A binder to this site on a bacterial HD/PDEase domain-containing protein had to cover hydrophobic side chains without stranding the polar groups among them. The site's helices mixed leucine, phenylalanine, valine and methionine with glutamine, threonine and aspartate, and they bordered a glycine-containing loop.

Target sequence: MPIEQDVVQASGIINTWYANSRKHSPRNPQHIHIPTGRERQGRGRLFLFPGKRTTMLKSETPLLSPRFALALQFANQIHATQARGGRGAPYISHLMAVSALVLEYGGNEDQAIAGLLHDAAEDCGGRPMLDTVRVMFGDEVADIVECCTDTFETPKPQWQPRKQAYIDRMREEPHNARLVVTADKLHNLSNTLRDIRAKGATAWKNEMAGSANKAADKQIWYYKGCLQSLSDGWSSPLLGEFSQAVTELESLMTKA

Starting nanobody (VHH): QLQLVESGGGLVQPGGSLRLSCEASGSKLGLIFLAWYRQAPGKQRELVAWIFFLDIKAYADSVKGRFTISRDNAKNTVYLQMNSLRPEDTAIYYCAALAEEEGGFYFHWGKGTPVTVSS

Structure prediction before any mutation:
Amino acid sequence: MPIEQDVVQASGIINTWYANSRKHSPRNPQHIHIPTGRERQGRGRLFLFPGKRTTMLKSETPLLSPRFALALQFANQIHATQARGGRGAPYISHLMAVSALVLEYGGNEDQAIAGLLHDAAEDCGGRPMLDTVRVMFGDEVADIVECCTDTFETPKPQWQPRKQAYIDRMREEPHNARLVVTADKLHNLSNTLRDIRAKGATAWKNEMAGSANKAADKQIWYYKGCLQSLSDGWSSPLLGEFSQAVTELESLMTKA
Amino acid sequence: QLQLVESGGGLVQPGGSLRLSCEASGSKLGLIFLAWYRQAPGKQRELVAWIFFLDIKAYADSVKGRFTISRDNAKNTVYLQMNSLRPEDTAIYYCAALAEEEGGFYFHWGKGTPVTVSS
């Protein structure tokens, strides 16, 4: 494939992101008229197709404050040398995706910031890093990040007992933290499902066999446990997405 | 090993000014987050100001408009300009930094520099 085609596609994606960033201070902000559930549901054909792309919602004030941009910069700095996945993607990609899921499913700014920082204590210095997050972003953000951290011990306990304890604790976590934890688990599982689809279920299952934390039975046990605990007493459309992903993992591994 | 050395403290009359300095030495990696804390006798250590990246700053409400944090990267030094000092600003002032080390990021403290505001 010609390099110019790849550059054009990447440039198109980047231009979309940069255009949205350049509109961070829009010239003509407008009042947002957020439809209620009845308005969204009660209109027949107009409800389904109100003119496809003819309606744009605008807010009179920024929907996220400069605190969000600060959190993104901080997350990128502290994870700057960390890579993720087999291709070595910058770790910020995972953090941005989790924060984006939180925002898309109705999370507030504190929850979105916690999504960006949810691995800060786990990966970047434990309780001293959590204290820094609290100083910089406040108690609500830091408390959510603490909920996302399975252990502060160094070295970490063995994988399965550590994860069992975390699964058990999730049942008691506040609902605002559960949105962030669910987004994190969904993003991780979605990446696993993508890898399975690309490699083929049988090949992936065989490659991961014998791993203490990546074998198919371990992954199914872990994600099912998380789903059960997060669903206890809390509901969100994001849990529906997560549940469907867990079902897909089970189906793929049963047929492999 | 990162070391933080504060200087510039002392005795000053109410309404006066002091400039605190904190020189960082022994760091092998860049300092990411720098802060000033203070601890009055019998009280918990409290945040005064912090600086992140080049110019992102924040202040405790009690010092906003009177104190200015700044940084000289060439000298590895952070400053706290304290104007319009009040008796309640009396405390030991500590420099703190978040620095990258093996195994993660760790918060480091200086020894502190005493500031007394007294008529």
């Amino acid at each position: 494939m010609p390099i110019e085609q790849d550059v054009v596609q990447a440039s198109g994606i980047i231009n979309t992101w940069y255009a949205n960033s350049r509109k961070h201070s829009p010239r003509n902000p407008q009042h947002i008229h957020i439809p209620t559930g009845r308005e969204r549901q009660g209109r027949g054909r107009l409800f389904l197709f109100p003119g496809k792309r003819t309606t744009m919602l605008k807010s009179e004030t920024p929907l996220l404050s400069p605190r969000f941009a600060l959190a993104l910069q901080f997350a990128n700095q502290i994870h700057a040398t960390q890579a993720r996945g087999g291709r070595g993607a910058p770790y910020i990609s995972h953090l941005m995706a989790v924060s984006a899921l939180v925002l898309e499913y109705g999370g507030n700014e504190d929850q979105a910031i916690a999504g960006l920082l949810h691995d800060a204590a786990e990966d970047c210095g434990g309780r001293p890093m959590l204290d820094t997050v609290r100083v910089m972003f406040g108690d609500e953000v830091a408390d959510i990040v603490e909920c996302c951290t399975d252990t502060f011990e160094t070295p970490k306990p063995q994988w399965q007992p550590r994860k069992q304890a975390y699964i058990d604790r999730m049942r008691e976590e506040p609902h605002n933290a559960r949105l962030v934890v669910t987004a994190d688990k969904l993003h991780n599982l979605s990446n696993t499902l993508r890898d399975i689809r690309a490699k083929g279920a049988t090949a992936w299952k065989n490659e991961m066999a014998g791993s203490a934390n990546k074998a198919a039975d371990k992954q199914i046990w872990y994600y099912k446990g998380c789903l059960q605990s997060l669903s206890d007493g809390w509901s969100s459309p994001l849990l529906g997405e997560f549940s469907q992903a867990v079902t897909e993992l089970e189906s793929l591994m049963t047929k492999a | 090993q990162l070391q933080l050395v504060e200087s510039g403290g002392g005795l000053v009359q109410p309404g006066g000014s002091l400039r605190l300095s904190c020189e960082a030495s022994g760091s092998k990696l860049g300092l990411i987050f720098l802060a000033w804390y203070r601890q009055a006798p019998g009280k918990q250590r409290e945040l005064v100001a912090w600086i992140f990246f080049l110019d992102i700053k924040a202040y405790a409400d009690s010092v906003k408009g009177r104190f200015t944090i700044s940084r000289d990267n060439a000298k590895n030094t952070v400053y706290l300009q304290m104007n319009s000092l009040r008796p309640e600003d009396t405390a030991i002032y500590y420099c703190a930094a978040l620095a990258e080390e093996e195994g993660g990021f760790y918060f480091h403290w200086g020894k502190g520099t005493p500031v007394t505001v007294s008529s």

Every structure and binding outcome here was computed, not measured. Numbering ran sequentially along each chain and followed no antibody scheme. Each variant was made from, and compared with, the best design up to that point, called the parent sequence.

F53P with F105Y probably left the binder holding the target far less tightly. In the parent sequence, F53 of CDR2 rested on target Q73, and F105 of CDR3 lay against target I78, C124 and M129. The mutations removed one ring and added a hydroxyl to the other, but the variant could not be placed reliably, so the cause remained unclear. Neither was kept.

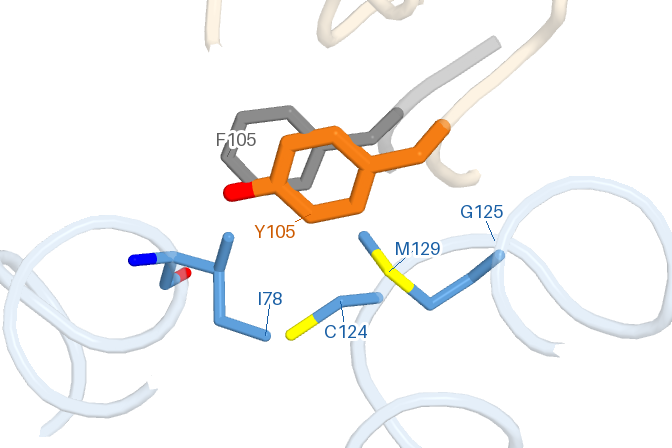
F105Y laid onto the parent's pose, with the old side chain gray, the new one orange, and target I78, C124, G125 and M129 blue. Throughout, dashed lines are the polar contacts of just the one model drawn; some don't hold up in repeat predictions, and the text doesn't count them.

Once W50V, F53S and I56M were made in CDR2, the parent sequence was predicted to be outperformed. The binder adopted a different pose. Its W50 had covered target V135 and M136, whereas V50 only grazed target T132. Binder position 53 exchanged packing on target Q73 for a hydrogen bond to target Q77, and M56 reached target Q73 and F74 as well as the L70 that I56 had touched. A small hydroxyl and a long, flexible side chain may have suited this partly polar helix, although no mutation was isolated. All three were carried forward.

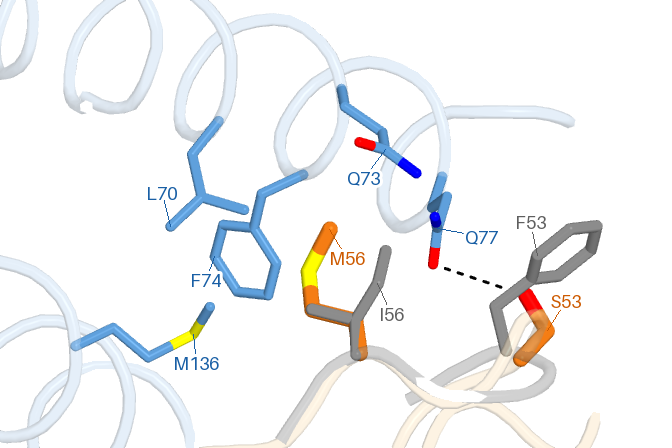
I56M and F53S near target L70, Q73, F74, Q77 and M136, with the old binder laid onto the new pose.

I32W, V50I and F107I likely made a much looser binder. In the parent sequence, I32 of CDR1 and V50 had only brushed target I78 and T132, respectively, while F107 of CDR3 sat on target P128. No dependable pose emerged. Added bulk or the loss of an aromatic ring against proline could have contributed, and the set was dropped.

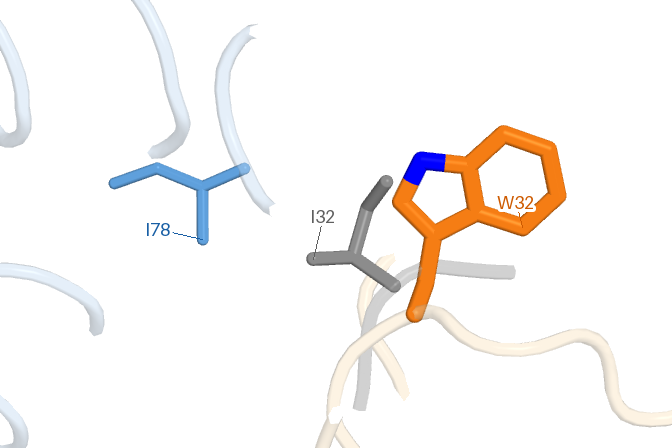
I32W beside target I78, with the variant laid onto the parent's pose.

The variant carrying M56L and L98N was expected to bind more weakly. In a shifted pose, binder L56 met target Q77 instead of L70, Q73 and F74. In CDR3, N98 hydrogen-bonded to the backbone of target C124, where L98 had leaned on target G125. The new bond apparently did not repay the lost nonpolar contact, and the parent sequence stood.

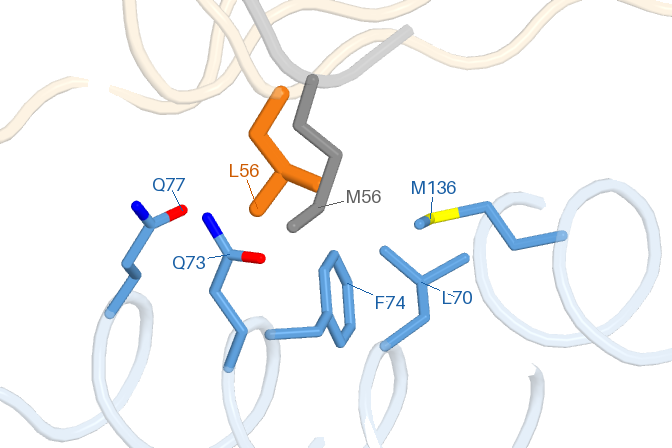
M56L among target L70, Q73, F74, Q77 and M136.

With E100K and F107H in CDR3, predicted binding weakened. Binder E100 had hydrogen-bonded to target T81, but K100 found no lasting partner. Binder H107 stayed on target P128, although with a smaller, more polar ring. The pose moved, and target D131 lost both its hydrogen bond from framework Y37 and its packing with framework L47, which may have contributed. The pair was not retained.

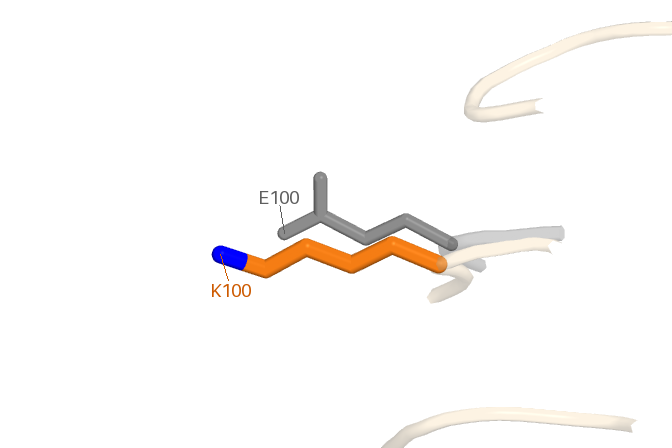
E100K with the old binder laid onto the new pose and no target residue near enough to draw.

S53I, L98M and F105L probably loosened the binder's hold. Binder I53 touched target Q77 but lacked serine's hydroxyl, and M98 met target C124 in place of G125. Binder L105 lay on target I78, away from the D123, C124 and G125 that F105 had covered. The shifted binder gained contacts from I32 to target Q77, including a backbone hydrogen bond, and from F33 to target F74. However, its Y37, F52 and M56 parted from target D131, T132 and F74, respectively. The losses seemingly dominated, and the parent sequence was kept.

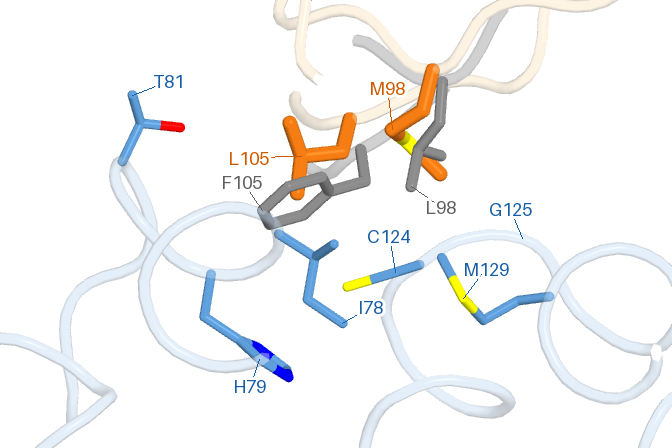
F105L and L98M near target I78, H79, T81, C124, G125 and M129, with the old binder laid onto the new pose.

After F33W, M56Q and Y59W, the parent sequence remained by far the better predicted binder. Its F33 in CDR1 had rested on target M129, its M56 had spanned target L70, Q73 and F74, and its Y59 in CDR2 had skimmed target V135. The variant gave no trustworthy pose. An amide may have suited methionine's largely nonpolar surroundings poorly, but either tryptophan could also have crowded the interface.

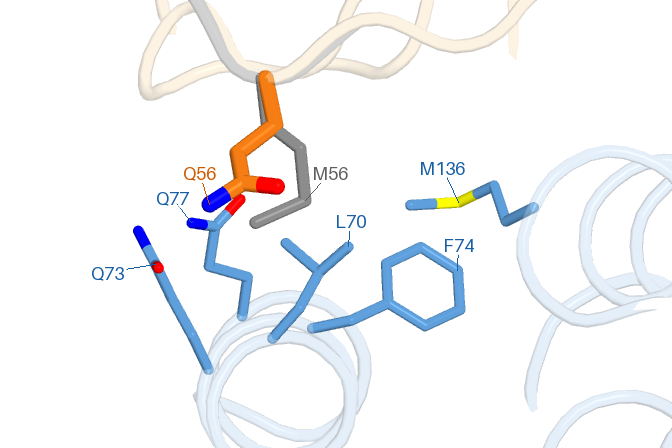
M56Q laid onto the parent's pose, with target L70, Q73, F74, Q77 and M136.

F52Y, A58E and F107Y likely produced a far looser binder and were discarded. In the parent's CDR2, F52 had nestled against target F74, T132 and M136, with A58 also on that methionine, while binder F107 covered target P128. The variant's placement was uncertain. Burying a hydroxyl or carboxylate without a partner is costly, which offered a plausible explanation around target M136.

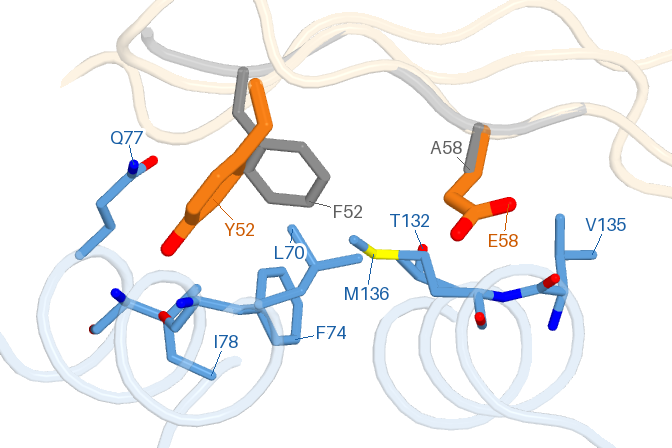
F52Y and A58E laid onto the parent's pose, with target L70, F74, Q77, I78, T132, V135 and M136.

The F33Y, S53P and F105Y variant was expected to bind about as tightly as the parent sequence. Binder Y33 kept target M129 and added packing and a hydrogen bond with target T132. Binder Y105 bonded to target T81 and, of the former phenylalanine's partners, retained C124. Binder P53 touched target Q77 without serine's hydrogen bond. As the pose shifted, binder Y37 moved its bond from target D131 to the P128 backbone, binder W109 reached that proline, and binder L98 left target G125. Gains and losses appeared to cancel, and the parent sequence was unchanged.

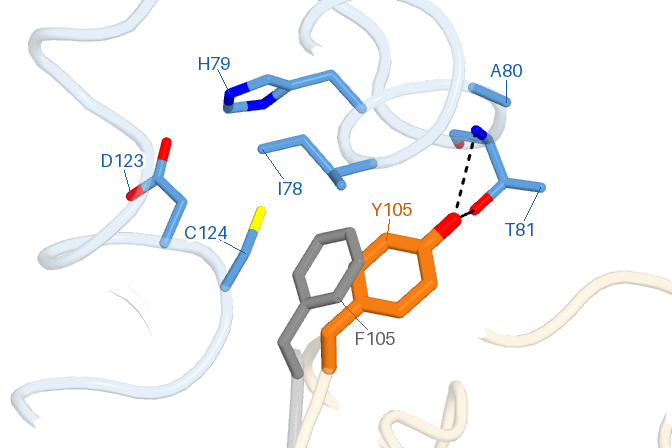
F105Y near target I78, H79, A80, T81, D123 and C124, with the old binder laid onto the new pose.

With F33I, A58I and F107Y, modelled binding weakened. Binder I58 added target V135 to its M136 contact, and binder Y107 added target G125 to P128. However, I33 scarcely reached target I78 or M129, the residue on which F33 had packed. In the shifted pose, binder M56, L98 and F105 lost target F74, G125 and D123, respectively. Local gains seemed to have come with a poorer overall fit, and the mutations were set aside.

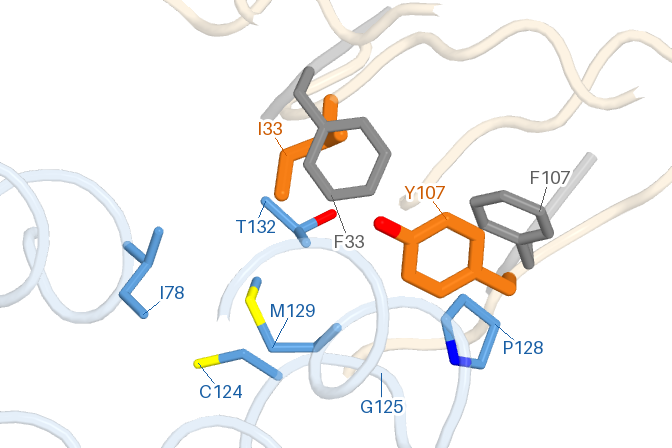
F107Y and F33I with target I78, C124, G125, P128, M129 and T132.

I32Y with F52Q probably left the binder attached far less tightly. In a different pose, binder Y32 made no persistent contact, where I32 had grazed target I78. Binder Q52 met target F74 and Q77, giving up T132 and M136. Together with the F52Y variant, this suggested that position 52 favored a nonpolar ring bridging the target's helices, though neither substitution was tested alone. The pair was rejected.

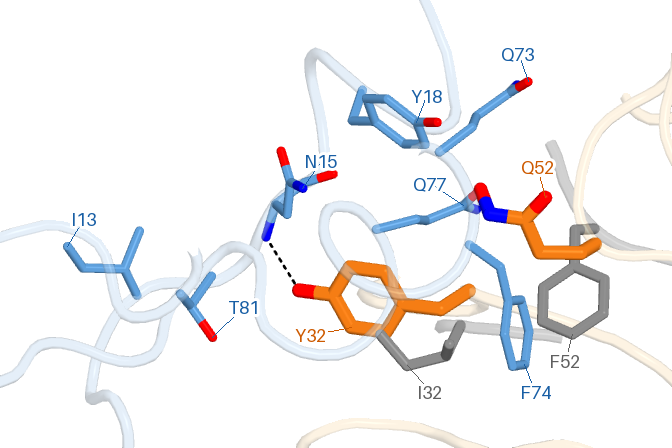
F52Q and I32Y near target I13, N15, Y18, Q73, F74, Q77 and T81, with the old binder laid onto the new pose.

When I32H and S53Y were introduced, the parent sequence was roughly matched in predicted binding. Binder H32 had no stable partner, but I32 had offered little contact to lose. Binder Y53 replaced the hydrogen bond to target Q77 with packing. A shift brought binder F33, Y37 and L98 to target T132, the P128 backbone and C124, respectively, while binder Y37, F52 and M56 lost target D131, T132 and F74. The exchange looked even, and the parent sequence stayed.

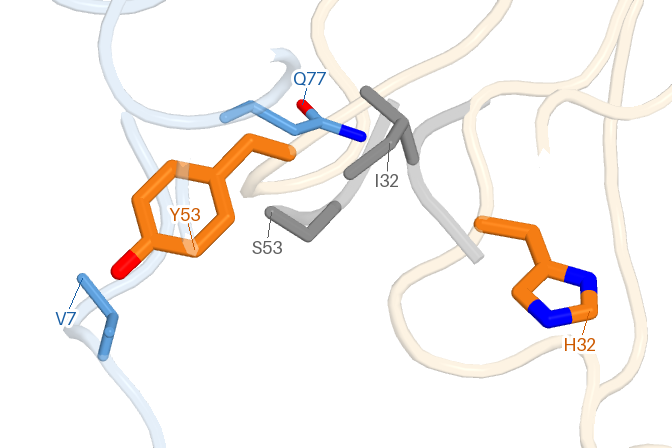
S53Y and I32H near target V7 and Q77, with the old binder laid onto the new pose.

E100K and F105Y likely made the binder tighter. Its K100 only brushed target T81, to which E100 had hydrogen-bonded, and Y105 covered target D123, C124 and G125 as phenylalanine had. A shift seated binder V50 on target T132, but the contacts otherwise explained little. Both mutations had appeared in variants predicted to be weaker, so their companions evidently mattered. Both entered the parent sequence.

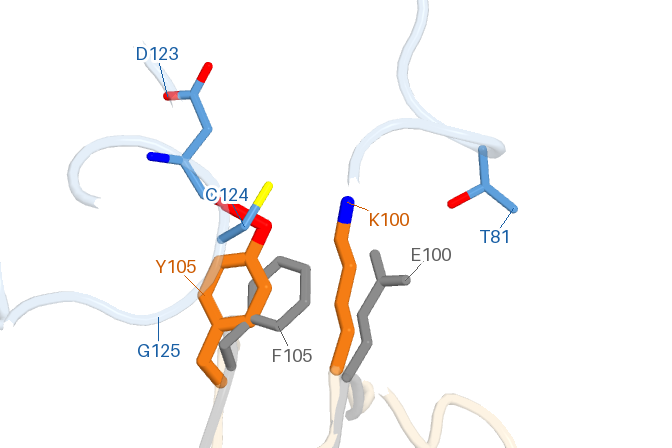
F105Y and E100K near target T81, D123, C124 and G125, with the old binder laid onto the new pose.

The S53P, L54D and G103V variant was expected to bind more tightly than this new parent sequence. The hydrogen bond to target Q77 passed along CDR2 from S53 to D54, replacing leucine's glancing contact with target Q73 and Q77. A carboxylate is a good acceptor for a glutamine amide, which may have helped. Neither P53 nor V103 in CDR3 engaged the target consistently, though either could have altered loop shape. In the shifted pose, binder L47 gained target T132 and binder L98 gained target M129, while binder Y105 left target D123 and C124 and bonded to the G126 backbone. All three mutations were carried forward.

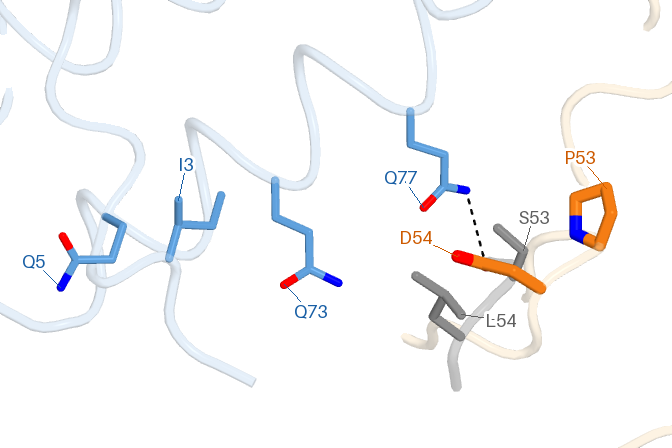
L54D and S53P with target I3, Q5, Q73 and Q77.

With D54Q and L98Q, computed binding weakened. Binder Q54 lost the hydrogen bond and merely skirted target M1 and Q77. Binder Q98 kept target G125 but not the nonpolar P128 and M129 that leucine had covered. As the pose moved, binder Y105 returned from target G126 to D123 and C124, bonding to the D123 backbone. Either glutamine could have been responsible, and neither was kept.

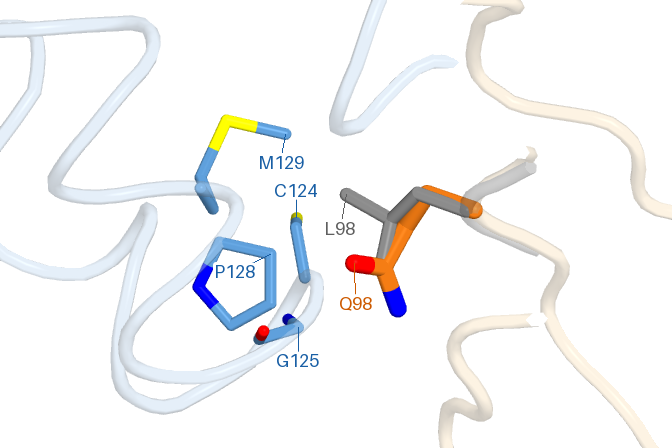
L98Q near target C124, G125, P128 and M129, with the old binder laid onto the new pose.

The best design overall carried W50V, F53P, L54D, I56M, E100K, G103V and F105Y. It had a confidently modelled interface and was predicted to bind far better than the starting nanobody.

Final sequence: QLQLVESGGGLVQPGGSLRLSCEASGSKLGLIFLAWYRQAPGKQRELVAVIFPDDMKAYADSVKGRFTISRDNAKNTVYLQMNSLRPEDTAIYYCAALAKEEVGYYFHWGKGTPVTVSS

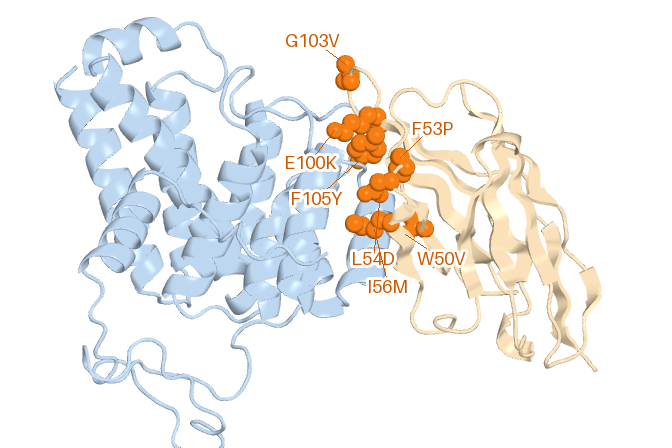
The final complex, with the target pale blue, the binder pale orange, and side chains that differ from the start as orange spheres.

Overall, the predictions favored a hydrophobic center with hydrogen bonds around it, although mutations were always judged in groups. Aromatic rings served at binder 33, over target P128, M129 and T132, and at binder 52 and 107, where phenylalanines met target F74 and T132, and target P128, respectively. Binder M56 supplied flexible reach across target L70, Q73 and M136, and binder L98 covered target G125, P128 and M129. Framework L47 and the small V50 and A58 of CDR2 lined the target helix from D131 to M136. The favored polar links ran from binder Y37 to target D131, binder D54 to target Q77, and binder Y105 to the target G126 backbone.

Binder position 53 accepted varied side chains depending on context. The predictions disfavored variants with more polar residues at binder 52, 56, 58 or 98, with isoleucine or tryptophan at 33, or with any tested replacement of F107. They also argued against gaining a local contact at the expense of packing across the rest of the site.